The target was a GIY-YIG domain-containing protein from Bradyrhizobium.

Target sequence: MRGEPKAVKAKFGQLIRSPMVQFPNAGERLDVPRLQGVYIIYDPKGRVAHVGRTVRGKRGLHQRLSNHMQGKSSFVAKALDGKGSVLRGRYKYRFIEIKGNRLRAFLEAFAIGQLCPDHIGDGALLSE

Starting antibody Fv, with heavy chain (HC) and light chain (LC) each numbered sequentially: VH: QVQLLESGAELARPGASVKLSCKASGYTFNFYFIQWVRQRPGQGLEWIGAIHMKFGFIRYSQKFKGKATLTADTSSSTASMQLSSLASEDSAVYYCARQEGNDEYWGQGTSVTVSS VL: DIQMTQSPSSLSASLGGKVTITCKANQDIKRYIAWYQHKPGKGPRLLIYYNKYLASGISSRFSGSGSGRDYSFSISNLEPEDAATYYCLQTYSDASTFGGGTKLEIK

In silico complex, binder last:
Amino acid sequence: MRGEPKAVKAKFGQLIRSPMVQFPNAGERLDVPRLQGVYIIYDPKGRVAHVGRTVRGKRGLHQRLSNHMQGKSSFVAKALDGKGSVLRGRYKYRFIEIKGNRLRAFLEAFAIGQLCPDHIGDGALLSE
Amino acid sequence: QVQLLESGAELARPGASVKLSCKASGYTFNFYFIQWVRQRPGQGLEWIGAIHMKFGFIRYSQKFKGKATLTADTSSSTASMQLSSLASEDSAVYYCARQEGNDEYWGQGTSVTVSS
Amino acid sequence: DIQMTQSPSSLSASLGGKVTITCKANQDIKRYIAWYQHKPGKGPRLLIYYNKYLASGISSRFSGSGSGRDYSFSISNLEPEDAATYYCLQTYSDASTFGGGTKLEIK
Repeated sequence: MRGEPKAVKAKFGQLIRSPMVQFPNAGERLDVPRLQGVYIIYDPKGRVAHVGRTVRGKRGLHQRLSNHMQGKSSFVAKALDGKGSVLRGRYKYRFIEIKGNRLRAFLEAFAIGQLCPDHIGDGALLSE
Repeated sequence: QVQLLESGAELARPGASVKLSCKASGYTFNFYFIQWVRQRPGQGLEWIGAIHMKFGFIRYSQKFKGKATLTADTSSSTASMQLSSLASEDSAVYYCARQEGNDEYWGQGTSVTVSS
Repeated sequence: DIQMTQSPSSLSASLGGKVTITCKANQDIKRYIAWYQHKPGKGPRLLIYYNKYLASGISSRFSGSGSGRDYSFSISNLEPEDAATYYCLQTYSDASTFGGGTKLEIK
């Protein structure tokens, strides 16, 4: 547990400085690594729509962001009426790689509290 | 229509300090970094540092640690850079920029002249 | 801080042509690189971020590519307004670093 609050804060600083990348247009490939991490989704006006983390899926960030575009997430169901295609060419995201499960969970919770995204999933509120 | 309003030109003597300001207008969110860049006469661009307007994270180029001090006032959407112990090599045009992914807004630059 | 070596330092090209500018980092920067245009009397202008993504409102005549330590930036179908100085900026580390710049003249 030593240094965890400091490490979480440092990773949050890195996350909010990471590049903001637009979701790919139809027919384009999603350009994110197949690594574990934490991500932020922004609406077209730059407001924070959603913060999430990967769980232990083998394809990591790529799988998680692809699920959003395919309409396979609580975020898309509730915020976009199930239409994941609305993300394409309009919404943007940031991410960083975080290998450790515990640090990903803490960073996600910290980022949710700091950014106050429009969508809060039930799991995010219970992931203390 | 976001605009960055930089403070006016500065004339200073060696050893003095100056404080440059950069105010964002036409925008209501403070979730962005302000970065500072300079260009000395006849030279290329130099990255000085950056500060997050909401969270106060500060980053400095190694060259400018101890030379530049970045601060932010979120209530007025104003970032400031204090330059200390001015020398002739600090004479330059100083730019601020709002750094937000694929959207960046730049000030027109503030001239600092250090002369005896 | 990460060092960026940009080349060439200057370049002349004809209207309608194509130019390529390179930057080499002294370590892997994992595509965290941006490209800027700078004209006298104006603030710099972001053209490309995160290696290959066009900034808002920037023509697709500008492009970026590369990986690891080696990155390239190209302008195709050159126009008179492209006369400027161009810079790469690594954004991988906490402290960003500009390349030395490339002055482009259009003849």

All structures and binding outcomes here were predicted from models of the complex, not measured.

## Mutant 1: CDR-H1

HC p.Tyr27Leu gave weaker predicted binding than the starting design. The mutation replaced an aromatic ring with a smaller aliphatic side chain, but neither residue made steady contact with the target, so the contacts did not explain the result. Tyr27 may have helped to shape its own loop. The starting design remained the working design.

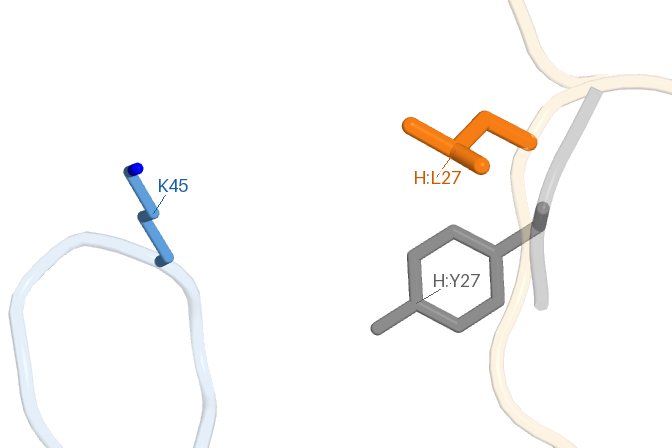
HC p.Tyr27Leu near target Lys45, with the old side chain in gray, the new one in orange and the target in blue. Each close-up shows one of several predicted models, with close polar atoms joined by dashes; the description keeps to bonds found in a majority of the models.

## Mutant 2: CDR-L1

With LC p.Lys30Arg, predicted binding was stronger. Lys30 had no steady partner, whereas Arg30 formed a salt bridge with Glu97 on a target strand. Both side chains are positive, but arginine reaches slightly farther and can offer a carboxylate several hydrogen bonds, which probably made the difference. This mutant became the working design.

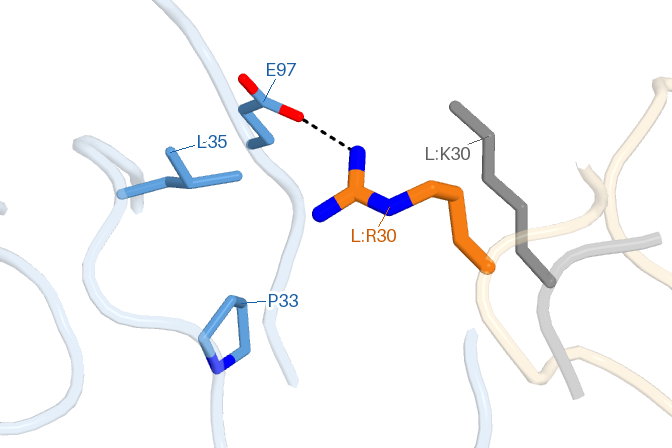
LC p.Lys30Arg with target Pro33, Leu35 and Glu97.

## Mutant 3: CDR-H1 and CDR-L2

HC p.Asn30Thr + LC p.Ala55Gln made predicted binding much weaker. Neither position held a lasting contact with the target before or after, yet the interface shifted elsewhere. HC Glu100 gained a salt bridge with target Arg94, and LC Tyr32 gained a hydrogen bond to the backbone of target Phe95. LC Tyr49 traded its hydrogen bond to the backbone of target Met20 for packing against target Pro19, while LC Tyr50 lost touch with target Val21.

The effect appeared to be indirect and could not be assigned to either mutation. The pair was dropped.

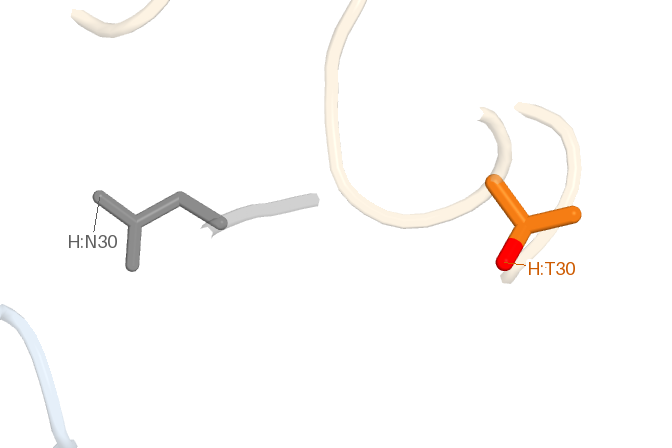
HC p.Asn30Thr, with the old binder overlaid on the new pose and no target residue near enough to draw.

## Mutant 4: CDR-H2

Predicted binding was far weaker after HC p.Phe55Leu. Phe55 had rested against target Phe12, Ile16 and Gln114, a largely hydrophobic patch on the helices, while Leu55 reached only Phe12. Leucine kept the nonpolar character but apparently lacked the breadth to span the patch. The working design kept Phe55.

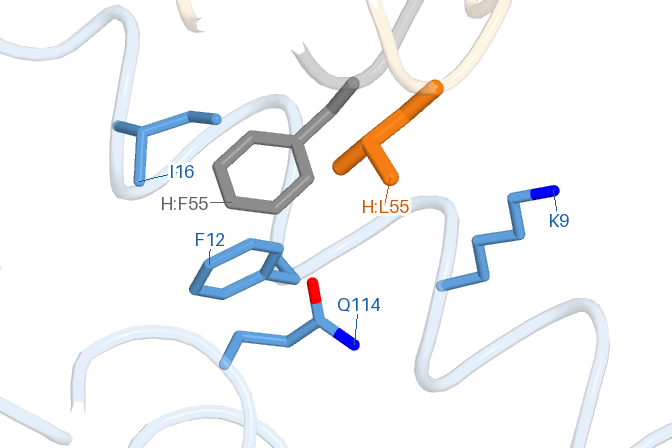
HC p.Phe55Leu with target Lys9, Phe12, Ile16 and Gln114.

## Mutant 5: CDR-H3 and CDR-L1

For HC p.Gly101Thr + LC p.Arg30Gln, predicted binding was much weaker, and the model found no reliable placement for the binder. HC Gly101 had only grazed target Met20 and Arg94. Threonine there could have crowded the interface or restricted a backbone shape that glycine allows. Neutral glutamine at LC 30, meanwhile, could not keep the salt bridge with target Glu97. Either change might have been responsible, and neither was kept.

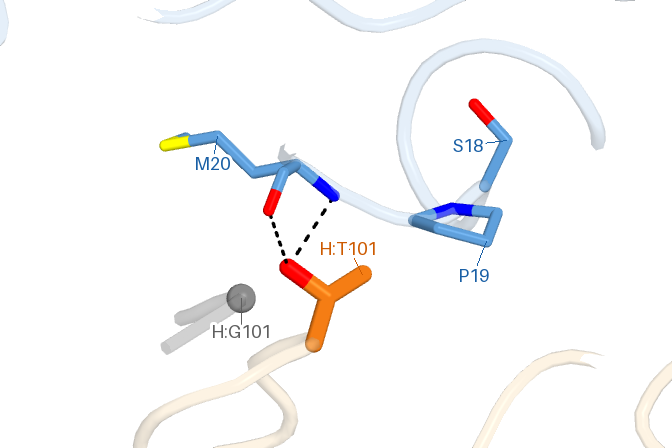
HC p.Gly101Thr with target Ser18, Pro19 and Met20.

## Mutant 6: CDR-H1 and CDR-H2

HC p.Phe29Asn + HC p.Phe57Leu strengthened predicted binding. Position 29 had no regular target partner in the working design and gained none. Phe57 had lain along target Lys9, Phe12, Gly13 and Ile16, whereas Leu57 touched only Lys9 and Phe12. Nearby, HC Arg59 gained a hydrogen bond to the backbone of target Ala10, while LC Tyr50 lost its packing against target Phe95.

The smaller side chain may have let CDR-H2 settle differently against the helix, though its contribution could not be separated from that of Asn29. Both mutations entered the working design.

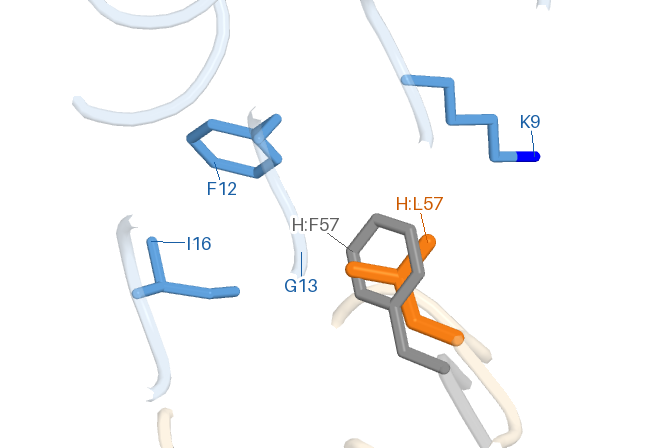
HC p.Phe57Leu with target Lys9, Phe12, Gly13 and Ile16.

## Mutant 7: CDR-H3

HC p.Asn102Trp led to much weaker predicted binding. Asn102 had hydrogen-bonded to the backbone of target Met20. Trp102 instead packed against target Met20 and Lys92, and the bond between HC Arg59 and target Ala10 also disappeared. The site seemed to suit a small polar group able to meet the exposed loop backbone, and the bulky ring may have nudged the binder out of position. Asn102 stayed.

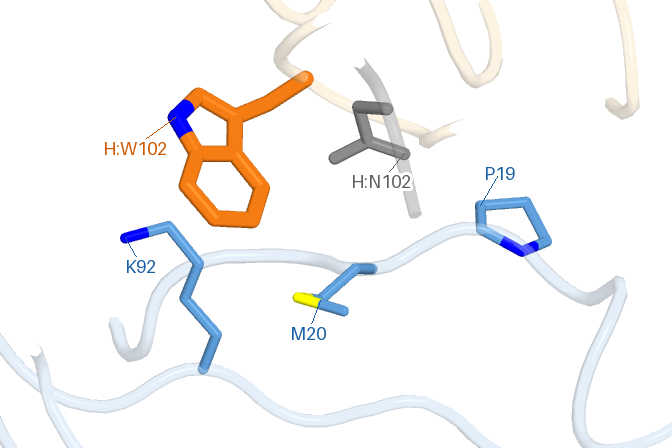
HC p.Asn102Trp with target Pro19, Met20 and Lys92.

## Mutant 8: CDR-H2 and CDR-L3

Predicted binding fell sharply with HC p.His52Arg + LC p.Asp94Ile, and no dependable binding arrangement emerged. HC His52 had sat against target Ile16, a hydrophobic partner likely to be ill suited to a long, charged arginine. LC Asp94 had made a hydrogen bond to target Gln14 and a backbone hydrogen bond with target Arg17. Isoleucine removed both the polar side chain and a negative charge close to that arginine. The two effects could not be told apart, and the working design was unchanged.

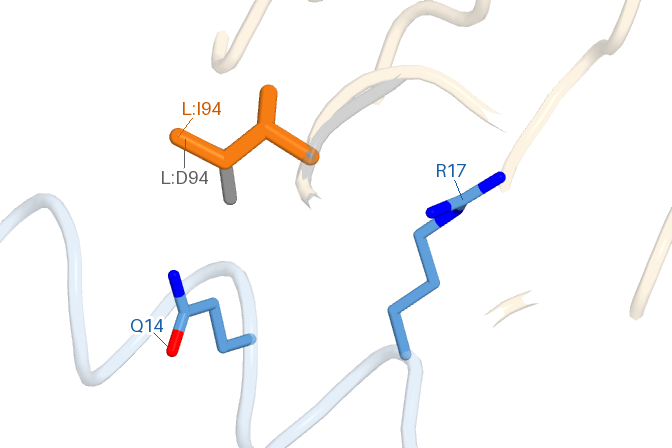
LC p.Asp94Ile with target Gln14 and Arg17, the mutant overlaid on the earlier design's pose.

## Mutant 9: CDR-L2

LC p.Tyr50Met left predicted binding far weaker. Tyr50 had covered both Pro19 and Val21 in a target loop, but Met50 retained only Pro19. Aromatic rings stack well against proline, and the narrow, flexible methionine was probably a poor substitute for that flat surface. Tyr50 was retained.

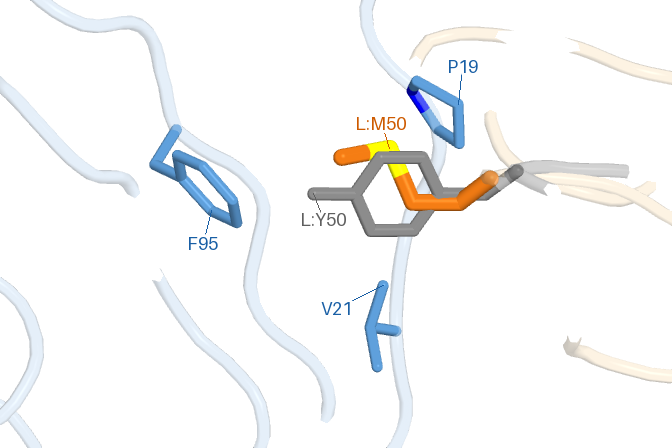
LC p.Tyr50Met with target Pro19, Val21 and Phe95.

## Mutant 10: CDR-H2 and CDR-L1

The combination HC p.Leu57Phe + LC p.Arg31Lys weakened predicted binding. Restoring HC Phe57 brought back packing against target Gly13 and Ile16, alongside Lys9 and Phe12, but HC Arg59 lost its bond to the backbone of target Ala10. That matched mutant 6 in reverse. LC Arg31 had formed a salt bridge with target Asp31, which Lys31 failed to maintain despite having the same charge.

Either mutation could have contributed, and the broader packing did not make up for the losses. Neither was carried forward.

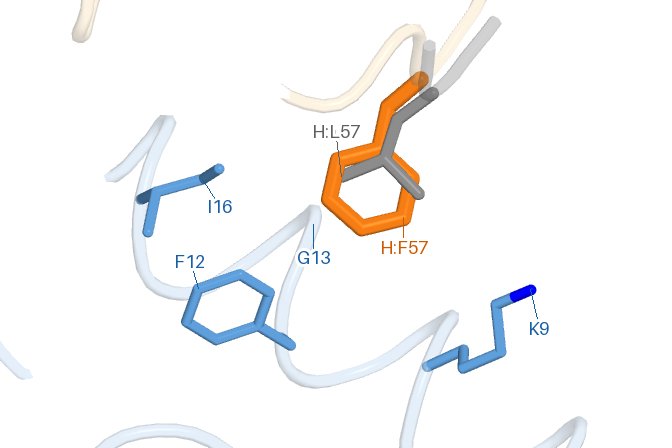
HC p.Leu57Phe with target Lys9, Phe12, Gly13 and Ile16.

## Mutant 11: CDR-H1 and CDR-L2

HC p.Phe33His + LC p.Ala55Gln produced stronger predicted binding. HC His33 packed against target Ile16 and Arg17 as Phe33 had, but with a smaller, more polar ring. LC position 55 still made no steady target contact.

The surroundings of target Arg17 changed. LC Asp94 formed a salt bridge with it, giving up the earlier backbone hydrogen bond and the bond to target Gln14. HC Arg59 left target Ala10 and packed against Arg17, despite their like charges. Histidine may have suited this charged neighborhood better, but neither mutation was tested alone. Gln55 had also appeared in mutant 3, so it did not guarantee a gain. Both mutations joined the working design.

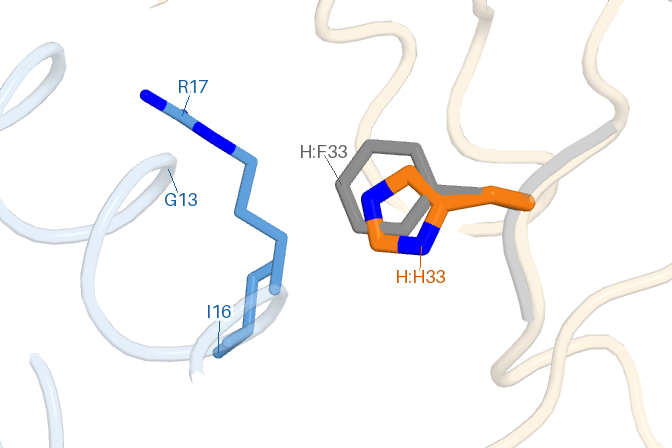
HC p.Phe33His with target Gly13, Ile16 and Arg17.

## Mutant 12: CDR-L2

With LC p.Tyr53Gln, predicted binding was much weaker. Tyr53 had packed against target Val21 and hydrogen-bonded to target Asp31. Gln53 did neither, and the neighboring salt bridge between LC Lys52 and target Asp31 was also lost. Glutamine can form hydrogen bonds, but the rigid tyrosine ring probably served both to cover the valine and to position the polar group. The mutation was discarded.

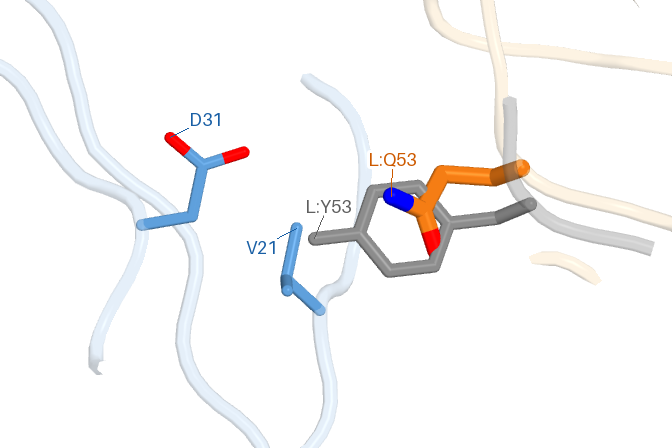
LC p.Tyr53Gln with target Val21 and Asp31.

## Mutant 13: CDR-L2 and CDR-L3

LC p.Tyr50Ser + LC p.Ser93Arg greatly weakened predicted binding, leaving the binder's position uncertain. Serine removed the ring that had covered target Pro19 and Val21, and mutant 9 had already shown this position to be sensitive. Ser93 had only brushed target Arg17, so arginine there could have added crowding and charge repulsion. The share due to each mutation was unresolved, and both were dropped.

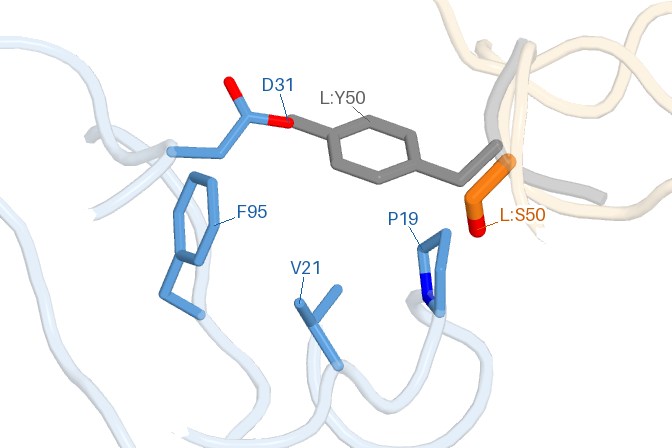
LC p.Tyr50Ser with target Pro19, Val21, Asp31 and Phe95, the mutant overlaid on the earlier design's pose.

## Mutant 14: CDR-L1 and LC framework

Predicted binding was far weaker for LC p.Arg31Lys + LC p.Tyr49Met. As in mutant 10, Lys31 lost the salt bridge with target Asp31. The framework residue Tyr49 had only skimmed target Pro19 and Met20, while Met49 packed against Pro19.

Around them, LC Tyr32 lost target Pro19, LC Tyr50 lost target Val21, and LC Tyr53 lost its hydrogen bond to target Asp31. New packing of HC Phe55 against target Leu115 and a backbone hydrogen bond between LC Tyr92 and target Gln14 did not compensate. The pair seemed to unsettle the LC tyrosine cluster and was not kept.

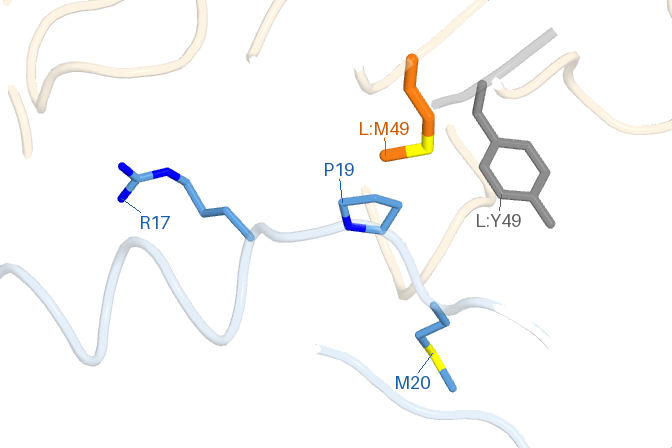
LC p.Tyr49Met with target Arg17, Pro19 and Met20.

## The resulting design

Mutant 11 was the best design overall, with a confidently modeled interface and much stronger predicted binding than the start. It carried HC p.Phe29Asn + HC p.Phe33His + HC p.Phe57Leu + LC p.Lys30Arg + LC p.Ala55Gln.

Final sequence: VH: QVQLLESGAELARPGASVKLSCKASGYTNNFYHIQWVRQRPGQGLEWIGAIHMKFGLIRYSQKFKGKATLTADTSSSTASMQLSSLASEDSAVYYCARQEGNDEYWGQGTSVTVSS VL: DIQMTQSPSSLSASLGGKVTITCKANQDIRRYIAWYQHKPGKGPRLLIYYNKYLQSGISSRFSGSGSGRDYSFSISNLEPEDAATYYCLQTYSDASTFGGGTKLEIK

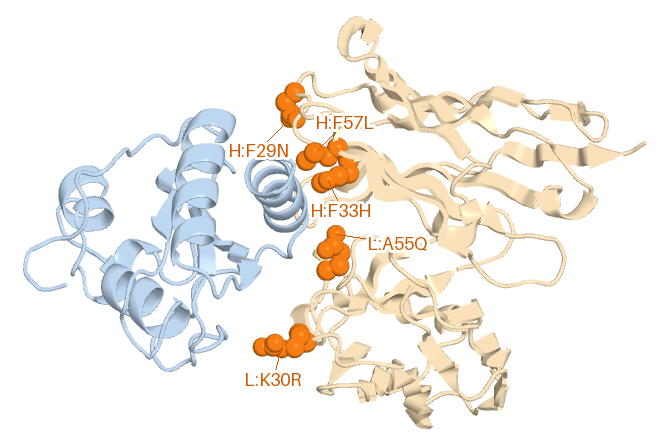
The whole final complex, with the target in pale blue, the binder in pale orange and the side chains changed from the start as orange spheres.

## What the predictions favored

On the target's helices, the predictions favored a broad aromatic ring at HC 55 over target Phe12, Ile16 and Gln114. Compact side chains surrounded it: HC His33 and His52 against target Ile16, and HC Leu57 against target Lys9. Acidic LC Asp94 paired with target Arg17. Support for these smaller residues came only from paired mutations.

Along the target loop from Pro19 to Val21, the favored arrangement was LC Tyr32, Tyr50 and Tyr53 for packing, with small, polar HC Asn102 meeting the backbone of target Met20. Target acids were best met by LC Arg30 at Glu97, and by LC Arg31, Lys52 and the Tyr53 hydroxyl at Asp31. At LC 30 and 31, arginine held salt bridges that lysine did not.

The clearest changes to avoid were replacing the rings at HC 55, LC 50 or LC 53 with nonaromatic side chains, and putting a bulky ring at HC 102. Positions without steady target contact, such as HC Tyr27, were not automatically free to change.